Scientist: The target, a DUF2939 domain-containing protein from a Chthoniobacterales bacterium, ends in a phenylalanine that forms part of the binding site. The binder is a nanobody, numbered sequentially rather than by an antibody scheme.

Target: MNRGSDGVSALPSTFKISFYAGTLLAAILGLWLAQLWQADKQVRLHTEHFLAQIAERDWSGAGDFIAAEYQDDWGHDRKEVLNRLHLVLRFFTSLTITPAHPQVSANAPAGWWSAKVQIAGEGSEFTREIVDRVNGVTEPFVLHWQRQSWRPWDWKLIRVSNPGLKIPERGF

Starting binder: EVQLVESGGGLVQAGESLRLSCAASGSIGGFFLMGWYRQPPGKQREGVAAIILGDFLVYAESVKGRFAISKANAKNTVYLQMNSLRPEDTAVYYCKVTVGLRDYWGQGTQVTVSS

Predicted starting complex, target first:
């Protein structure tokens, strides 16, 4: 019969073990931080959090991801894109945004996230037609990110494009 | 700030048509939404048709194929063409416009469809 363990000395071997374990842990954390701060990882994380804010209809939170110099392919600045998202998505009481096979590319300080997007949700009578129209867009959405400073986590959305989607100018 | 002038309601027989109009006036840059809602007797107000962001047309399922919404850009006017009217279309019809995120409602116009 084999015993699994015996007593462990706490004195000199504990110091050596603790030093090597601490060094290994620091190396692992350092590698994890280096992976986290890579441009493509940051673009992916920022996009995921941005879409989550939109799905929650948290316009203040969503706005925090958008650069002051934002300009999209439809001629909208930061304020206009937030107002238009708010207007369209106010019909929903619940909303889920699902990217299909997102592709990420980065050449810091620039980065790109691309995917076809599907939405689902409940709401007023008009909700079904909004869902059908968004889900009918065949071209992927492209979110253009830019790092704003030397800080590796400091990214803002500067442009959104989709060649298959035409959005009219405001009202008449 | 935005003033709405509705017209076109009335009494008609089943199968007939009516055209509602709603003219919006005021010092505004443009409309993010123009649309029609209705309140049938004893029921809550429900959406009928809207033009969202200028050209995105939406309809309630119960009126698809029978009703058509349109606009006249020069007059800031939205129209609801109601064809093949049924007794269940009887309601007070309200015009709604949205400028930015502010909603404005008309006074309502009665539409009554007799069999």
């Amino acid at each position: 019969m084999n015993r699994g363990s015996d007593g462990v000395s706490a004195l000199p071997s504990t110091f050596k073990i603790s030093f090597y374990a601490g060094t290994l842990l620091a190396a692992i954390l350092g590698l994890w931080l280096a992976q986290l701060w890579q441009a493509d990882k940051q673009v992916r994380l920022h996009t995921e959090h941005f879409l989550a804010q939109i799905a929650e209809r948290d316009w203040s939170g969503a706005g925090d991801f958008i650069a002051a110099e934002y300009q999209d392919d439809w001629g909208h600045d930061r304020k206009e894109v937030l107002n238009r998202l708010h207007l369209v998505l106010r019909f929903f009481t619940s909303l889920t945004i699902t990217p299909a096979h997102p592709q990420v590319s980065a050449n810091a300080p620039a980065g790109w996230w691309s995917a076809k997007v599907q939405i689902a949700g409940e709401g007023s009578e008009f909700t079904r037609e909004i869902v059908d129209r968004v889900n009918g867009v065949t071209e992927p959405f492209v979110l253009h990110w830019q790092r704003q400073s030397w800080r590796p986590w400091d990214w803002k959305l500067i442009r959104v494009s989709n060649p298959g989607l035409k959005i009219p100018e405001r009202g008449f | 700030e935005v003033q709405l002038v509705e017209s076109g309601g009335g009494l008609v027989q089943a199968g007939e048509s009516l055209r509602l109009s709603c003219a919006a006036s005021g010092s505004i840059g443009g409309f993010f939404l123009m649309g029609w809602y209705r309140q049938p007797p004893g029921k809550q107000r429900e959406g009928v048709a809207a033009i969202i962001l200028g050209d995105f047309l939406v309809y309630a399922e119960s009126v698809k194929g029978r009703f058509a919404i349109s606009k006249a850009n020069a007059k800031n006017t939205v129209y609801l063409q109601m064809n093949s009217l049924r007794p269940e279309d009887t309601a007070v019809y309200y015009c709604k416009v949205t400028v930015g995120l502010r909603d404005y409602w008309g006074q309502g116009t009665q539409v009554t469809v007799s069999s």

What does the site offer?

Colleague: Besides that terminal Phe172, the target presents hydrophobic side chains, including Leu87, Val88, Phe91, Phe126 and Ile167, among charged ones such as Arg84, Arg90, Glu129 and Arg133. Every structure and outcome here is computed, and no binder has been made or measured. Each trial is compared with the reference, the best design so far.

Scientist: The first trial makes the binder edits Phe56Leu and Val58Tyr in CDR2, and Asp103Ser in CDR3. Phe56 touches target Ile130 and Arg133, Val58 touches target Phe126 and Glu129, and Asp103 forms a salt bridge with target Arg90. What happens?

Colleague: The variant ranks lower, with no reliable pose to read contacts from. Serine cannot keep the salt bridge, which may contribute.

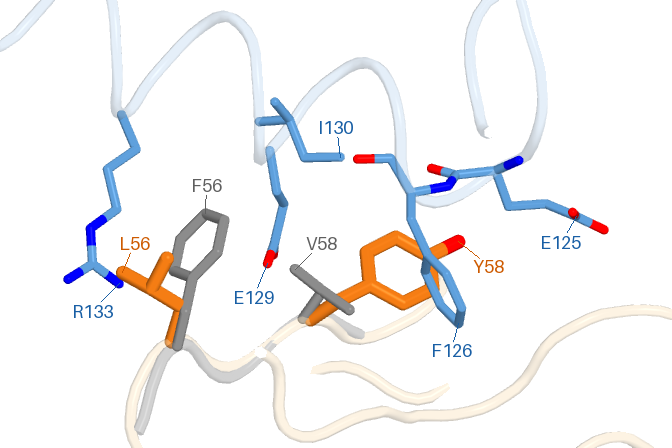
Phe56Leu and Val58Tyr, overlaid on the earlier pose near target Phe126 and Arg133, with old side chains gray, new ones orange and target residues blue. Dashes in these pictures mark polar contacts in a single prediction; the text goes by what most predictions agree on, which may be fewer bonds.

Scientist: What about Phe31Met, Leu53Ile and Tyr59Phe? Phe31 grazes target Gly171 and Phe172, Leu53 rests on Arg84 and Leu87, and Tyr59's backbone hydrogen-bonds to Glu129.

Colleague: Predicted affinity is about unchanged, so the reference stays. Met31 meets target Phe172 while Ile53 loosens its contacts, perhaps an even trade. The backbone bond survives, as it needs no tyrosine hydroxyl.

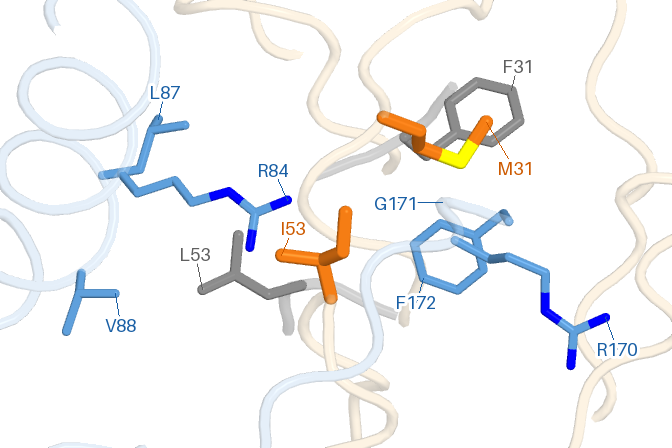
Leu53Ile and Phe31Met near target Arg84, Leu87 and Phe172.

Scientist: And Val58Leu alone, where valine lies against target Phe126 and Glu129?

Colleague: This one is predicted to bind more tightly and becomes the reference. Leucine keeps those partners and adds target Ile130, probably through its longer reach. Binder Phe56 gives up Ile130, while Leu57 gains a backbone hydrogen bond to target Arg133.

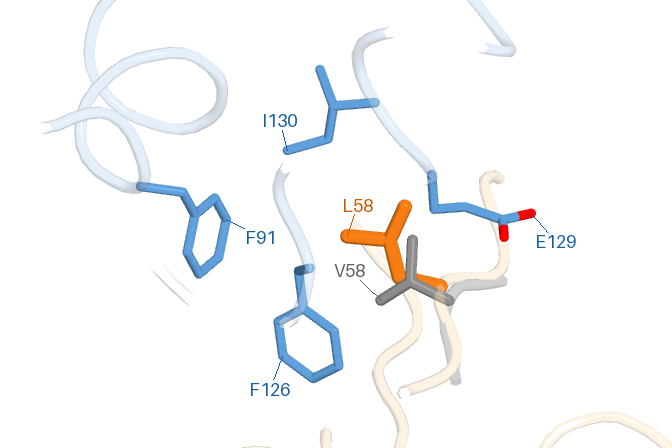
Val58Leu beside target Phe126, Glu129 and Ile130.

Scientist: Next are Leu53Tyr and Leu58Ile. Leu53 now touches target Arg84 and Val88, and Leu58 touches Phe126, Glu129 and Ile130.

Colleague: Predicted affinity is far lower. Tyr53 keeps only Arg84, and binder Gly47 loses its backbone bond to target Glu125. Ile58 retains leucine's partners. A hydroxyl may suit the hydrophobic patch poorly, though isoleucine's different branching could also matter.

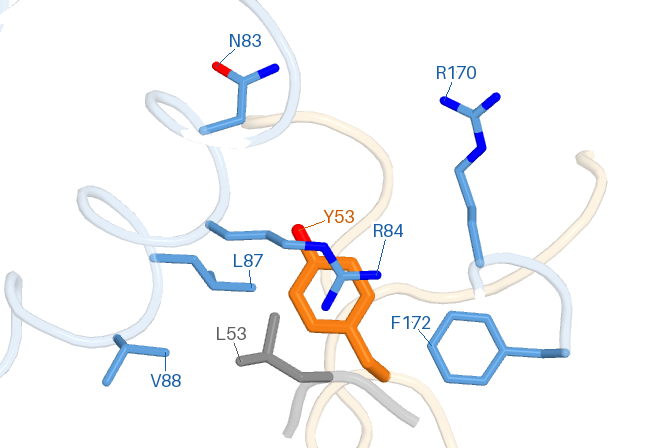
Leu53Tyr near target Arg84, Leu87 and Val88.

Scientist: How do Leu53Phe and Phe56Trp fare? Leu53 has the same partners, and Phe56 leans on target Arg133.

Colleague: The pair ranks higher and is carried forward. Phe53 adds target Ile167 to Arg84 and Val88, while Trp56 keeps Arg133 and reaches Leu165. The larger side chains plausibly cover more hydrophobic surface, and tryptophan is a good partner for arginine.

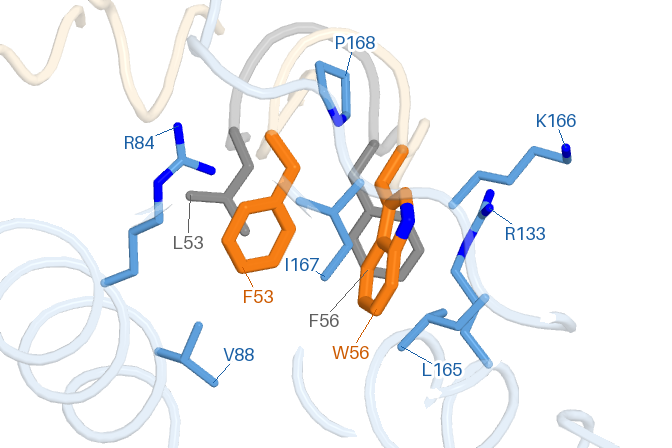
Leu53Phe and Phe56Trp among target Val88, Arg133, Leu165 and Ile167.

Scientist: Take Phe53Leu, Leu58Met and Leu101Asn. Phe53 touches target Arg84, Val88 and Ile167; Leu58, Phe126 and Ile130; and Leu101 in CDR3, Asn83, His86 and Leu87.

Colleague: That design is predicted to bind much more weakly. Met58 keeps its partners, but Leu53 no longer reaches Val88 or Ile167, and polar Asn101 finds no lasting contact. Binder Thr98 also leaves target Leu87. Lost hydrophobic packing is a likely cause.

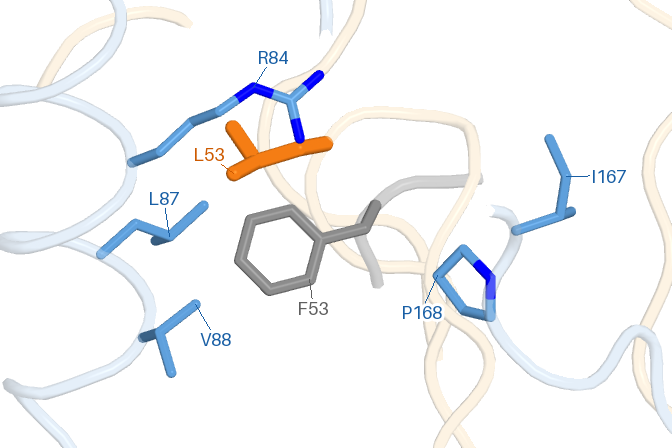
Phe53Leu near target Arg84, Val88 and Ile167.

Scientist: What of Trp56Leu, Leu57Pro and Leu58Val? Trp56 contacts target Arg133 and Leu165, Leu57's backbone bonds to Arg133, and Leu58 sits on Phe126 and Ile130.

Colleague: Together they rank lower. Leu56 loses Leu165, Val58 loses Ile130, and Pro57 loses the hydrogen bond. Proline restricts the backbone and lacks an amide hydrogen, so it may distort this stretch, but the shorter neighbours could share the blame.

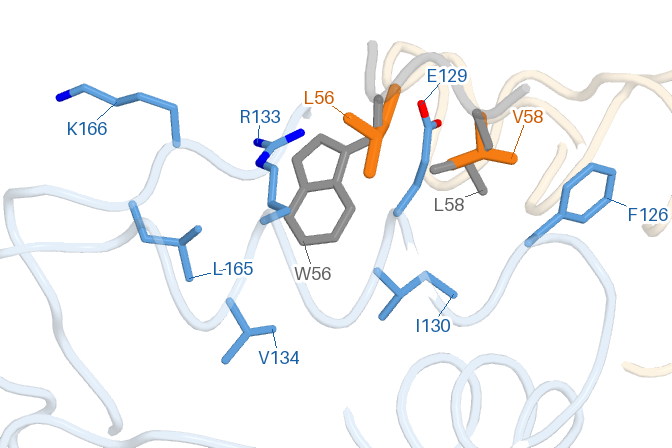
Leu58Val and Trp56Leu near target Phe126, Ile130, Arg133 and Leu165.

Scientist: Consider Ile28Ser and Phe32Leu in CDR1, with Gly54Met. Ile28 has no stable partner, Phe32 touches target Leu87, Val88 and Phe91, and Gly54 brushes Pro168, Gly171 and Phe172.

Colleague: Predicted affinity is higher, making this the reference. Ser28 stays clear of the target, Leu32 shifts to Asn83 and Arg84, and Met54 settles against Pro168 and Phe172. Binder Leu33 and Ile52 pick up target Leu87, and binder Phe31 forms a backbone-to-backbone hydrogen bond with Phe172. The loops seem to fit better around the target's tail, though no single edit can be credited.

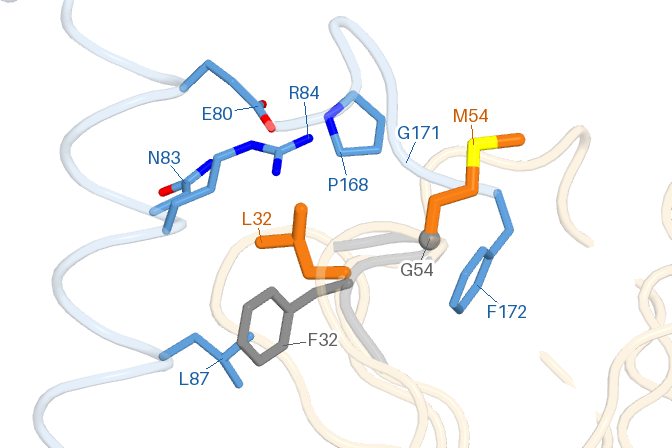
Phe32Leu and Gly54Met near target Asn83, Arg84, Pro168 and Phe172.

Scientist: Then Phe53Trp, Asp55Leu and Trp56Val? Phe53 touches target Arg84, Leu87, Val88 and Ile167, Asp55 skims Arg133, Lys166 and Pro168, and Trp56 lies on Arg133.

Colleague: The variant ranks far lower. Trp53 loses Leu87, Leu55 meets Pro168, and Val56 still touches Arg133. Those modest changes hardly explain the drop; tryptophan may be too bulky at 53, or valine too small at 56.

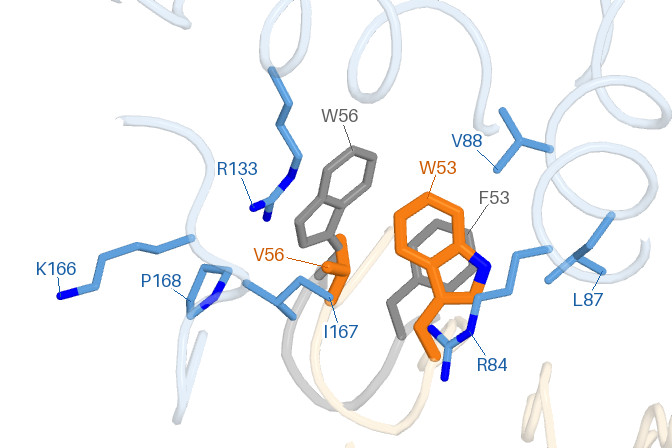
Phe53Trp and Trp56Val near target Leu87, Arg133 and Ile167.

Scientist: What does Gly30Ser do? The glycine is only in light contact with target Gly171 and Phe172.

Colleague: It ranks about level and is not kept. Serine rests against Gly171, apparently adding too little to matter.

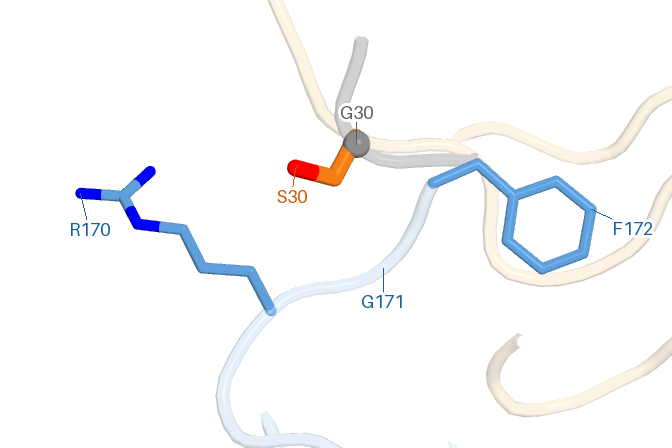
Gly30Ser beside target Gly171 and Phe172.

Scientist: And Leu32Phe with Leu33Lys? Leu32 contacts target Asn83 and Arg84, and Leu33 contacts Leu87.

Colleague: Predicted affinity is much lower, and the pose becomes uncertain. Earlier references tolerate Phe32, so I suspect the lysine, which would put a charge against hydrophobic Leu87, though this trial cannot separate them.

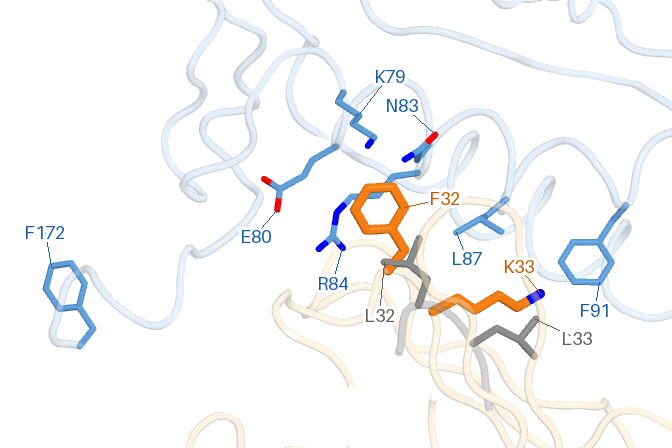
Leu32Phe and Leu33Lys near target Asn83, Arg84 and Leu87.

Scientist: Now Leu33Met, Ile52Phe and Leu57Glu. Leu33 and Ile52 both touch target Leu87, and Leu57's backbone bonds to Arg133.

Colleague: This combination is predicted to bind more tightly and takes over as the reference. Met33 keeps Leu87, Phe52 spans Leu87, Val88 and Phe91, and Glu57 preserves the backbone bond. Binder Met54 trades target Pro168 and Phe172 for Ile167, and binder Trp56 gains Val134. Fuller coverage of the hydrophobic patch may help, as may a negative charge near Arg133.

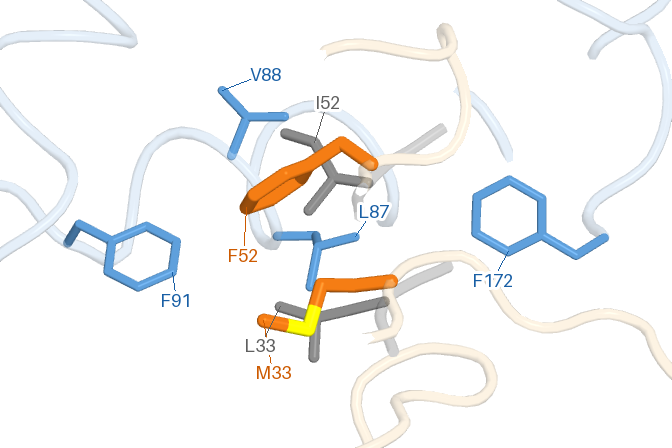
Ile52Phe and Leu33Met beside target Leu87, Val88 and Phe91.

Scientist: How about Phe31Leu and Phe53Leu? Phe31 lies against target Phe172 and bonds to its backbone, while Phe53 touches Arg84, Leu87, Val88 and Ile167.

Colleague: The design ranks much lower. Leu53 retains only Arg84. Leu31 still touches Phe172, but the backbone bonds to it from binder positions 30 and 31 disappear. The rings may both fill space and hold the loops in position.

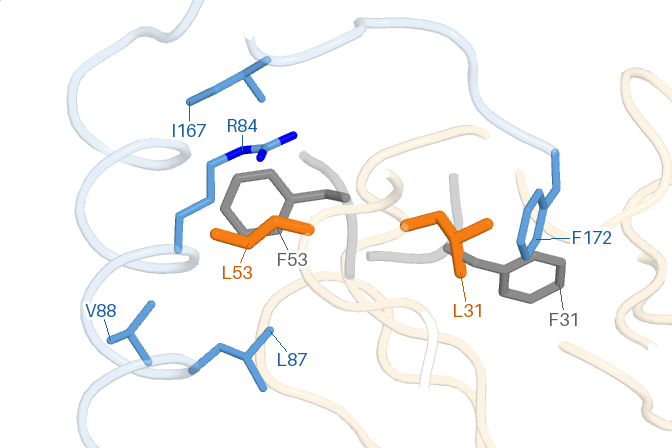
Phe53Leu and Phe31Leu near target Arg84, Ile167 and Phe172.

Scientist: What about Gly100Asn, at a CDR3 position with no regular partner on the target?

Colleague: Predicted affinity is essentially the same, and the reference stands. Asparagine makes no lasting contact either, which probably explains it.

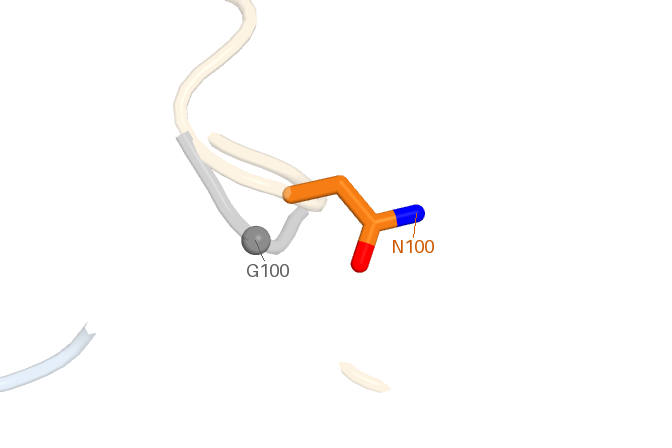
Gly100Asn, with no target residue close enough to draw.

Scientist: And Met54Lys, Asp55Trp and Asp103Leu? Met54 touches target Ile167, Asp55 grazes Pro168 and Phe172, and Asp103 pairs with Arg90.

Colleague: The variant is predicted to bind far more weakly. Lys54 hydrogen-bonds to target Phe172's backbone and Trp55 meets Ile167 and Pro168, but binder Gly30 and Phe31 lose their hold on Phe172, and Leu103 cannot form the salt bridge. The new contacts apparently fail to repay those losses.

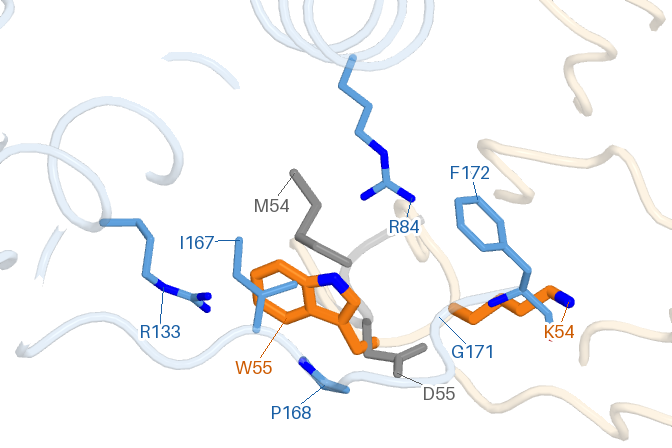
Met54Lys and Asp55Trp near target Ile167, Pro168 and Phe172, with the old binder overlaid on the new pose.

Scientist: Which design is best overall?

Colleague: The one carrying Ile28Ser, Phe32Leu, Leu33Met, Ile52Phe, Leu53Phe, Gly54Met, Phe56Trp, Leu57Glu and Val58Leu. It ranks far higher than the start, with a confidently predicted interface.

Final binder: EVQLVESGGGLVQAGESLRLSCAASGSSGGFLMMGWYRQPPGKQREGVAAIFFMDWELYAESVKGRFAISKANAKNTVYLQMNSLRPEDTAVYYCKVTVGLRDYWGQGTQVTVSS

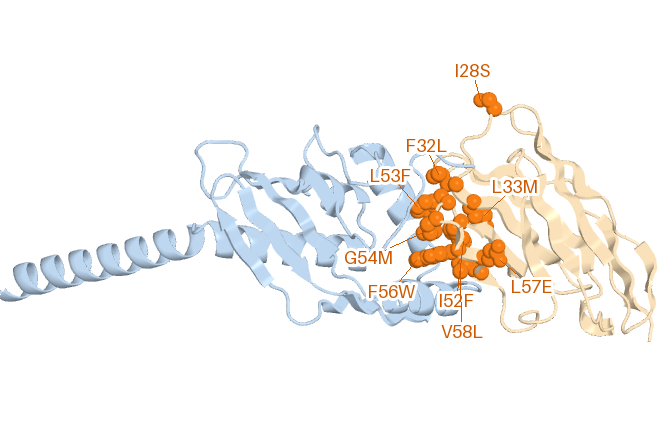
The final complex, with the target pale blue, the binder pale orange and the changed side chains as orange spheres.

Scientist: So what does this target want?

Colleague: The predictions favor hydrophobic cover over target Leu87, Val88, Phe91 and Ile167, supplied by binder Phe52 and Phe53 with Leu32, Met33, Met54 and Leu101 around them. They favor tryptophan at 56 against target Arg133, and leucine at 58 against Phe126 and Ile130, the only gain traced to a single edit. Target Phe172 is held by binder Phe31's ring and the backbone at 30 and 31. The best design also keeps backbone bonds from 57 and 59, and salt bridges from binder Asp103 to target Arg90 and binder Lys64 to target Glu129.

The predictions argue against lysine at 33 or 54, proline at 57, asparagine at 101, shrinking 56, removing the charge at 103, and replacing Phe53 with a smaller, bulkier or more polar side chain. Each warning comes from combined edits, so none is established alone.